# Swapping residues on a minibinder for a 3-hydroxyacyl-CoA dehydrogenase domain

The binder covers a surface made of two helices and the long loop between them. The helices display acidic and basic side chains alongside leucines and a phenylalanine, while the loop is rich in glycine and positive charge. This surface belongs to a Roseobacter 3-hydroxyacyl-CoA dehydrogenase C-terminal domain-containing protein, and the sequence shown may be just one domain of it.

Target: MTDQAAARALKSALRAASERLLMDATNPWELDEAMTRFGFSTGVCEAHDADGLDMTPEDRAMNAAGHDLPIVPRMVAEGRLGRKVGVGWYRYPGGGGLVIDPLVEDLLREEARFAGVARRTLSDEDLIERLVLSVINAAADLLPRLGRDGQLRLDRASIDGIGFPAVTGGIVTHARTRGQDNLLAAMARLSRSDGAHLHPSPHIGQMFEPP

Starting binder, a 69-residue minibinder: MRRRERIILQRRIERQRKRLDILDEERDAVRRAGSGGPDGAARRRRYAQLTERIDVAREFLAALEREAA

Here is the predicted structure of the unmutated complex.
């Protein structure tokens, strides 16, 4: 597996996790703010608008991995293709940066209602924990395909590919700093509250093997 | 058409109309600023871009309204 393919897989996992949180609890501006306060270089919704919602390799790879999430398809069906068309998760009226779009929150609440999801309130820490655990799981699933330097390659891919906080050393180093027992306990708890997508990867232990 | 599908479609139409209102206001603001002076070329390009966005959004809305008819 190439470094580029690993970065794409991590990006797809981050986007899938963010879409679940957008359905369930948050909005683009609160999620992106929580991410930048944690130290991500860019919020996931802003980055998605820059790439375009309709045709990224990451979106195609995630769909092939069996994540059939309704929000992005609905946004695309409503013509929200990202910055290139002036509207995605945010508006881009020109002459400045992004602008919050309340119509996106209306769409999110509508999709949650049709899915039977009771939306909840999550803190910034709750949002980041769910995002980071989801990416850790995806990184663990990639380790068997990356060979000898897999942990270091994933750390680099997380920083360069999804803007993971460089001060941590990357997604694998972050997981190792938490410790395996702490990580598995968090995943077990959150899989009960949030669902099977947070169930620990069978490859989590490989993250804790010597580099 | 089933009642739930009709409700979804009507909400899509309402959202798209609001989006068109926003785009119309943005283009009107560019028109009021004028097309002359050192920034005029940029404002003409922005006006053309907003016109294209409005045209695409109108076609999308028209398709939704046909589905609802």
């Amino acid at each position: 597996m190439t470094d580029q393919a690993a970065a794409r897989a991590l990006k797809s996992a981050l986007r899938a996790a963010s879409e679940r949180l957008l359905m369930d609890a948050t909005n683009p501006w609160e999620l992106d703010e929580a991410m930048t306060r944690f130290g991500f270089s860019t919020g996931v919704c802003e980055a998605h608008d820059a790439d375009g919602l309709d045709m990224t390799p990451e979106d195609r790879a995630m769909n092939a991995a069996g994540h059939d999430l309704p929000i992005v398809p609905r946004m695309v069906a409503e013509g929200r293709l990202g910055r290139k068309v002036g509207v995605g998760w945010y508006r881009y009226p020109g002459g400045g940066g992004l602008v919050i779009d309340p119509l996106v929150e209306d769409l999110l609440r509508e999709e949650a209602r049709f899915a039977g999801v009771a939306r909840r309130t999550l803190s910034d820490e709750d949002l980041i924990e769910r995002l980071v655990l989801s990416v850790i799981n995806a990184a663990a699933d990639l380790l068997p395909r990356l060979g000898r330097d897999g942990q270091l390659r994933l750390d680099r891919a997380s920083i360069d590919g999804i803007g993971f906080p460089a001060v941590t050393g990357g997604i694998v180093t972050h997981a190792r700093t938490r410790g395996q027992d702490n990580l598995l306990a968090a995943m077990a708890r959150l899989s009960r509250s949030d669902g099977a997508h947070l169930h620990p990867s069978p490859h989590i232990g490989q993250m804790f093997e010597p580099p | 058409m089933r009642r739930r599908e009709r409700i979804i479609l009507q909400r899509r139409i309402e959202r798209q109309r609001k989006r068109l209102d926003i785009l119309d206001e943005e283009r009107d603001a560019v028109r009021r600023a004028g097309s002359g002076g050192p920034d005029g070329a940029a404002r003409r390009r922005r006006y053309a871009q907003l016109t294209e966005r409005i045209d695409v959004a109108r076609e999308f809305l028209a398709a939704l309204e046909r589905e609802a008819a």

All structures and binding outcomes here are computed by a model, and none is measured in an experiment. Each candidate is made from and compared with the template, the best design so far. Swaps always refer to the binder.

## Candidate 1: R15H + F60K

Problem: Say whether R15H + F60K raises predicted binding.

Solution: It doesn't; it lowers it. In the template, Arg15 on binder helix 1 forms salt bridges with the target's Glu78, Asp106 and Glu110 and rests against Leu107. Phe60, on helix 2, only grazes the target's Ala77 and Gly79. The candidate cannot be placed reliably. Histidine, shorter and mostly neutral, probably serves the acidic cluster poorly, though Lys60 may share the blame.

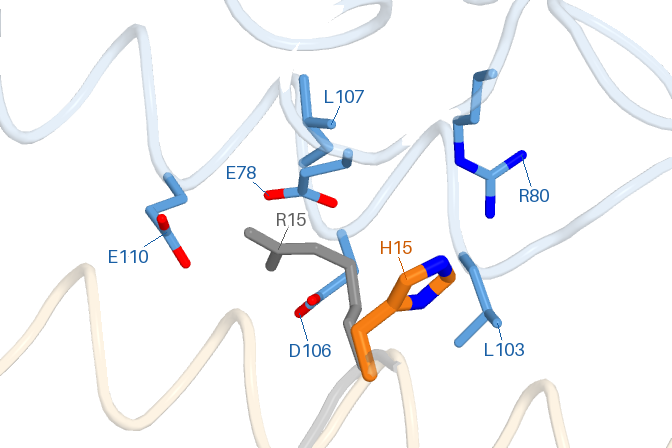
R15H overlaid on the template's pose near target Glu78, Asp106 and Glu110, with the old side chain gray, the new one orange and target residues blue. Only one of the repeated predictions is pictured each time, with dashes for its possible hydrogen bonds; a bond that most other predictions lack is treated as absent in the text.

## Candidate 2: E26I + F60E

Problem: Would E26I + F60E be expected to mature affinity?

Solution: No, predicted affinity erodes. Glu26, on binder helix 1, pairs with the target's Arg91, a salt bridge isoleucine cannot make. Glu60 puts negative charge where phenylalanine skims the target's Ala77 and Gly79. No dependable pose emerges, and this pair alone cannot show which swap is responsible.

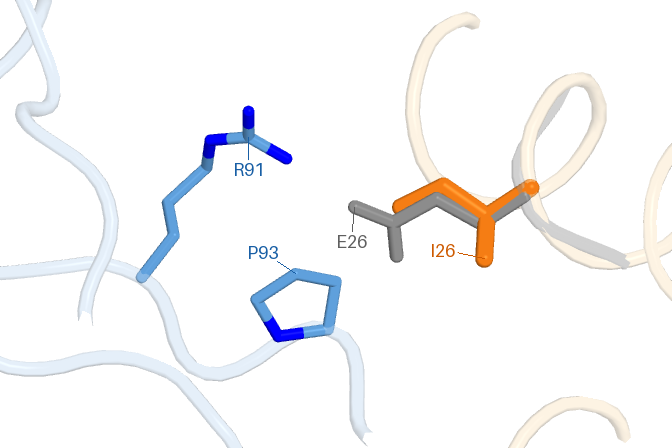
E26I overlaid on the template's pose, with target Arg91 and Pro93.

## Candidate 3: R4M

Problem: Does R4M weaken the modelled interaction?

Solution: Yes, it weakens it. Arg4, near the start of binder helix 1, lies against the target's Phe114 and hydrogen-bonds to its backbone. Methionine is long enough to pack but cannot donate a side-chain hydrogen bond, which may be why the pose becomes uncertain.

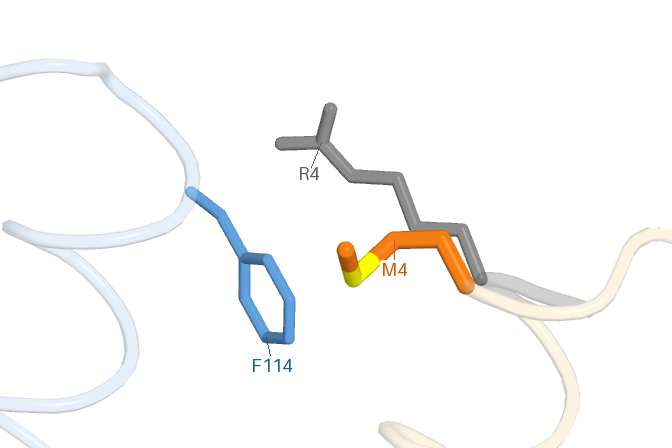
R4M overlaid on the template's pose beside target Phe114.

## Candidate 4: E26I

Problem: Does E26I alone make a better binder in the prediction?

Solution: No, a worse one. Even with the binder's Phe60 intact, the model settles on no trustworthy pose. This isolates position 26 and suggests that its salt bridge to the target's Arg91 helps anchor helix 1.

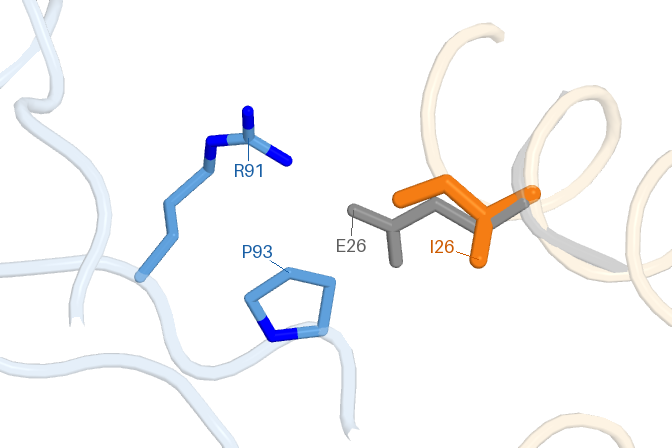
The single swap E26I overlaid on the template's pose near target Arg91 and Pro93.

## Candidate 5: R4Q

Problem: Say whether R4Q raises computed binding.

Solution: It doesn't; binding is predicted to fall, and the placement is again unreliable. Glutamine can donate hydrogen bonds but is shorter and uncharged. Since methionine also loses, gripping the target's Phe114 seems to need arginine's combination of reach and a flat, charged tip. The starting design remains the template.

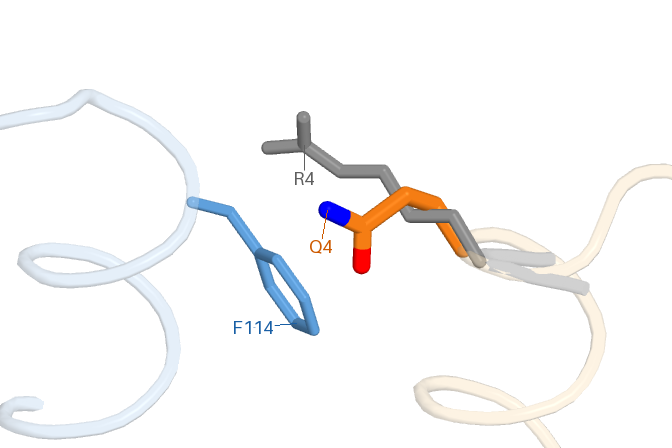
R4Q overlaid on the template's pose beside target Phe114.

## Candidate 6: R19N + R46E

Problem: Would R19N + R46E count as affinity-maturing in the model?

Solution: Yes, predicted affinity improves greatly. On binder helix 1, Arg19 hydrogen-bonds to the backbone of the target's Glu78, whereas Asn19 bonds to Arg91. On helix 2, Arg46 bonds to the backbone of the target's Pro93 and Gly94; Glu46 still lies against Gly94 but bonds to the Gly95 backbone. The binder also gains packing, Ile7 on target Phe114 and Ile22 on target Leu103.

Shedding positive charge plausibly suits this basic loop, although neither swap can be credited alone. Both enter the template.

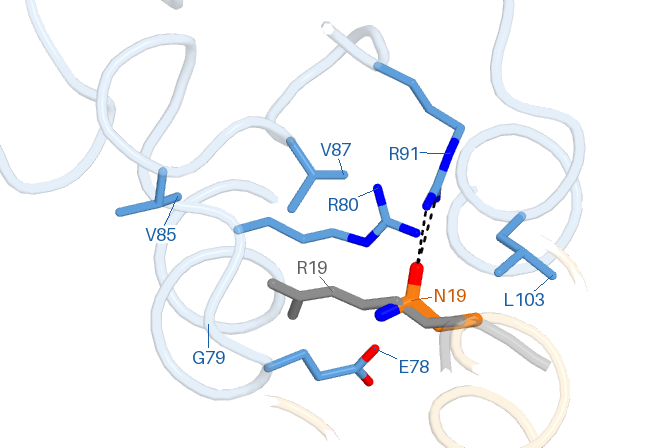
R19N among target residues including Glu78, Arg80, Val87 and Arg91.

## Candidate 7: I8V + E26P

Problem: Does I8V + E26P weaken the predicted interaction?

Solution: Yes, severely, and no convincing pose remains. The binder's Ile8 rests on target Phe114, and valine offers less surface. Glu26 pairs with target Arg91 and touches Pro93; proline removes the charge and tends to disrupt a helix. The earlier loss at position 26 makes proline the likelier culprit, without clearing valine.

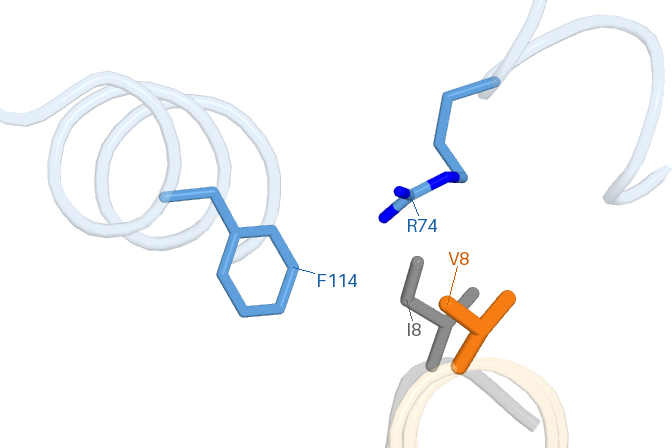
I8V overlaid on the template's pose, with target Arg74 and Phe114.

## Candidate 8: R53G

Problem: Does R53G make this a better binder, as modelled?

Solution: Yes, it does. Arg53, on binder helix 2, hydrogen-bonds to the backbone of the target's Tyr92, while Gly53 merely brushes Val85. The pose shifts. Binder Arg12 leaves target Glu78 to lie against Arg74 and form a salt bridge with Glu111, and binder Gln16 settles on Glu78. The recently gained packing of Ile7 and Ile22 is lost.

Removing a bulky, positive side chain may let the binder seat more favorably, outweighing the lost hydrogen bond. Gly53 joins the template.

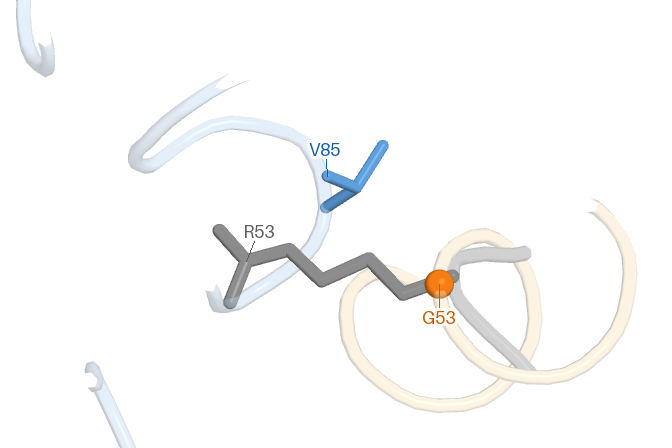
R53G near target Val85, with the old binder overlaid on the new pose.

## Candidate 9: I8L

Problem: Say whether I8L raises modelled binding.

Solution: It doesn't; predicted binding drops sharply. Isoleucine and leucine at this helix 1 position both lie against the target's Phe114, so the contacts do not explain the loss. The template keeps Ile8.

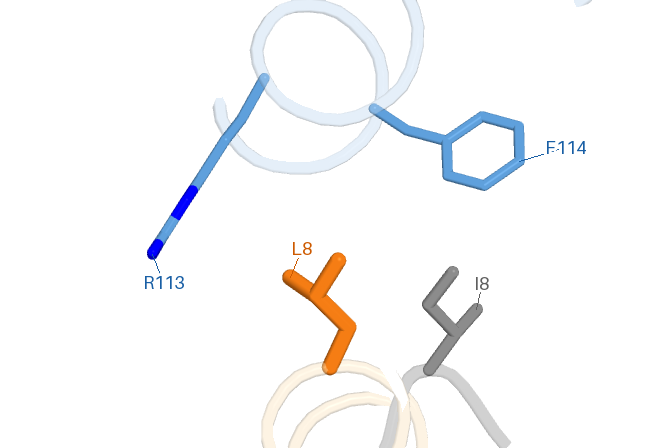
I8L beside target Arg113 and Phe114.

## Candidate 10: Q16R + F60W

Problem: Would Q16R + F60W be predicted to mature affinity?

Solution: No, computed affinity erodes badly. The binder's Gln16 rests on target Glu78, and its Phe60 now sits against Ala77, Glu78 and Gly79. Both replacements are larger and could crowd the same spot, and arginine adds positive charge near the target's Arg74. With no reliable pose, these explanations stay tentative.

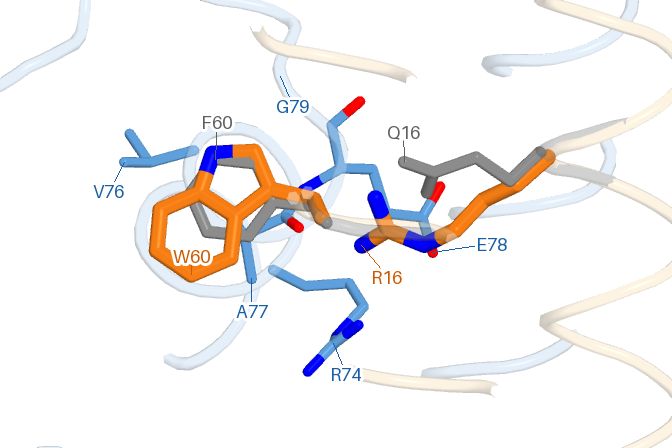
Q16R + F60W overlaid on the template's pose near target Arg74, Ala77, Glu78 and Gly79.

## Candidate 11: R15N + V56F

Problem: Does R15N + V56F weaken the computed interaction?

Solution: Yes, by a wide margin. The binder's Arg15 forms salt bridges with target Glu78 and Glu110 and packs against Leu103 and Leu107; Asn15 hardly reaches them. Binder Arg11 also loses its packing on Glu110. On helix 2, Phe56 keeps valine's contact with target Gly79 and adds Leu81. The lost salt bridges are the probable cause, consistent with the His15 candidate, though neither tests position 15 alone.

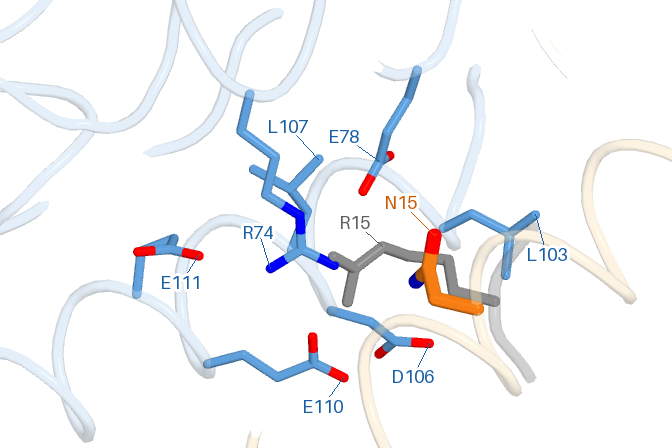
R15N facing target Glu78, Leu103, Asp106, Leu107 and Glu110.

## Candidate 12: N19Q + G53W

Problem: Is the binder predicted to be better with N19Q + G53W?

Solution: No, it is predicted to be much worse. Gln19 gives up asparagine's hydrogen bond to target Arg91, bonding instead to Arg80 and the Glu78 backbone and touching Val87. Trp53, replacing a glycine that scarcely meets the target, covers Lys84, Val85 and Gly86 and bonds to the Lys84 backbone.

The pose moves. Binder Phe60 gains target Leu81, but Leu23 leaves Val87, Gln49 leaves Lys84, and Glu46 loses its bond to Gly95. The extra bulk appears to displace contacts worth more than those it creates.

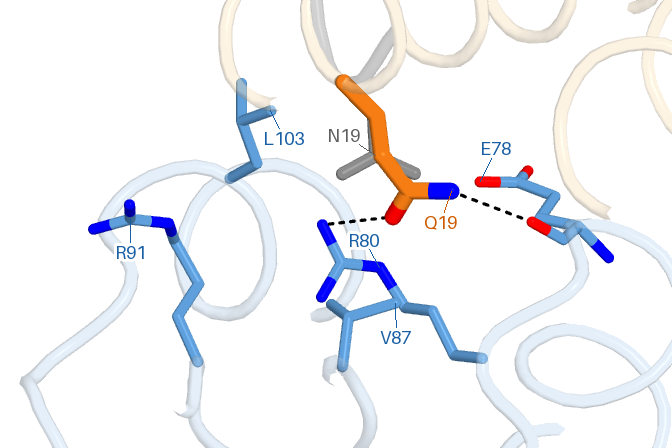
N19Q with target Glu78, Arg80, Val87 and Arg91.

## Candidate 13: I22K + L23F

Problem: Say whether I22K + L23F raises predicted binding.

Solution: It doesn't; it lowers it steeply. On binder helix 1, Ile22 lies along the target's Arg91 and Leu23 meets Val87. Lysine could repel the arginine, and phenylalanine could be too large beside the valine. The candidate's placement is too uncertain to confirm either idea.

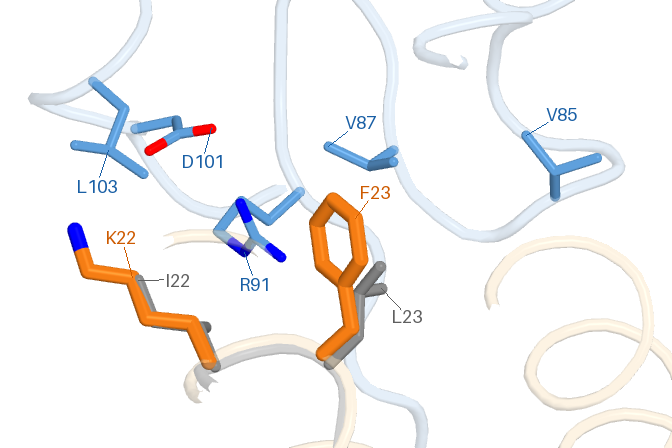
I22K + L23F overlaid on the template's pose near target Val87, Arg91 and Leu103.

## Candidate 14: R12H + E46D

Problem: Would R12H + E46D be considered affinity-maturing, as computed?

Solution: No, predicted affinity falls a long way, and the model finds no secure pose. The binder's Arg12 lies against target Arg74 despite their like charges and pairs with Glu111. Histidine would relieve the repulsion but probably forfeit the salt bridge. Asp46 retains glutamate's charge yet may fall short of the target's Gly94 and Gly95. Either shortening could matter.

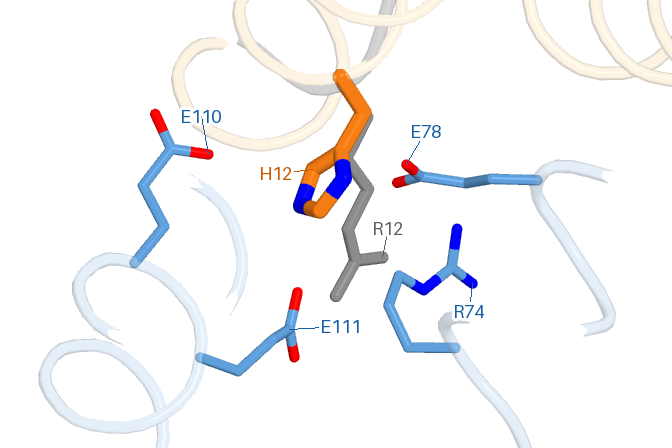
R12H overlaid on the template's pose among target Arg74, Glu78, Glu110 and Glu111.

## Candidate 15: I8L + L23T

Problem: Does I8L + L23T weaken the modelled interaction?

Solution: Yes, it weakens it. Leu8, like isoleucine, rests on the target's Phe114. Thr23 trades leucine's packing on target Val87 for a hydrogen bond to Arg91, and binder Phe60 gains contact with Arg74. The decline is milder than with I8L alone, so threonine may compensate in part. The template is unchanged.

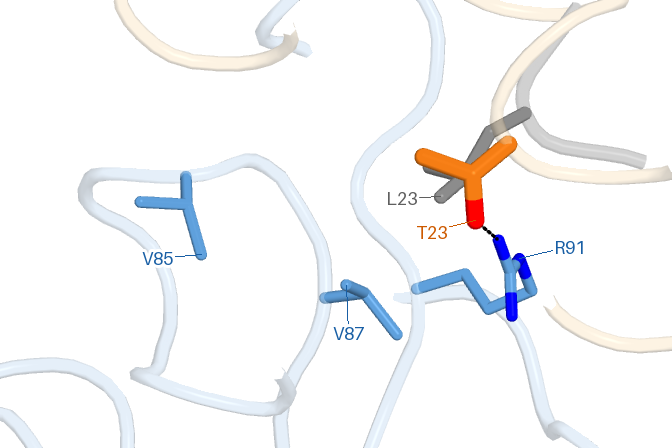
L23T near target Val85, Val87 and Arg91.

## Candidate 16: I8L + R11L

Problem: Does I8L + R11L make this a better binder in the prediction?

Solution: Yes, it does. The binder's Arg11 has a salt bridge to target Glu110 but sits near the like-charged Arg113. Leu11 drops both charge interactions, keeps packing on Glu110 and reaches Phe114. Leu8 stays on that ring, and binder Ile7 returns to it.

Because I8L alone loses heavily on the same template, R11L makes the difference, probably by extending the hydrophobic cluster and easing repulsion. Whether it needs Leu8 is untested. Both swaps are kept.

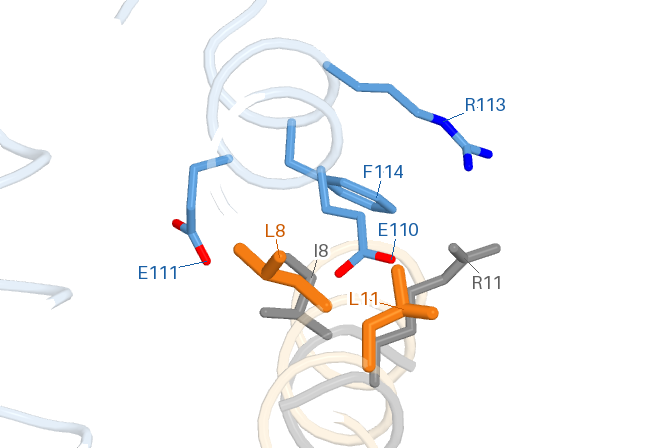
I8L + R11L with target Glu110, Glu111, Arg113 and Phe114.

## The resulting design

Candidate 16 is the best overall, carrying I8L + R11L + R19N + R46E + R53G. Its interface is modelled with confidence, and its predicted binding far exceeds that of the start.

Final binder: MRRRERILLQLRIERQRKNLDILDEERDAVRRAGSGGPDGAARRREYAQLTEGIDVAREFLAALEREAA

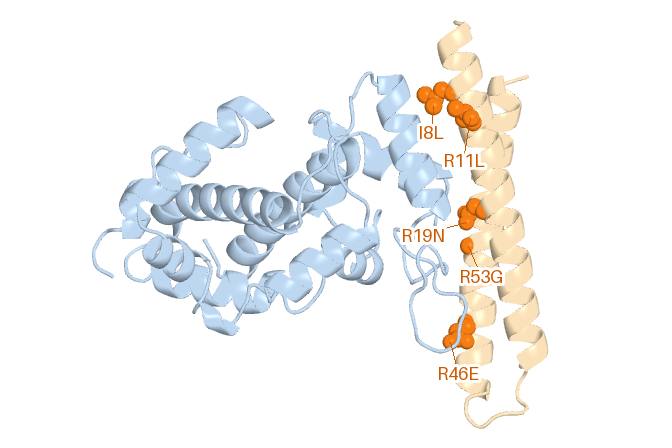
The whole final complex, with the target pale blue, the binder pale orange and side chains that differ from the start as orange spheres.

## What the predictions favor on this target

Around the target's Phe114, the predictions favor a hydrophobic cluster of binder Ile7, Leu8 and Leu11, flanked by Arg4 bonding to the backbone. Leu8 succeeds only alongside Leu11, and neither methionine nor glutamine stands in for Arg4.

The target's acidic Glu78, Glu110 and Glu111 appear to want long, positive side chains, supplied by binder Arg12 and Arg15. The basic loop favors different chemistry: Asn19 and Glu26 engage target Arg91, Ile22 and Leu23 pack on Arg91 and Val87, and Glu46 reaches the Gly95 backbone. Position 53 does best as glycine among the residues tried.

Avoid removing the charge at binder position 26. With less certainty, because the evidence comes from paired swaps, avoid shortening positions 12, 15 and 46, placing positive charge at 22, or adding bulk at 16, 19, 23, 53 and 60. Against this surface, the predictions reward well-placed charges and a comfortable fit more than added contact alone.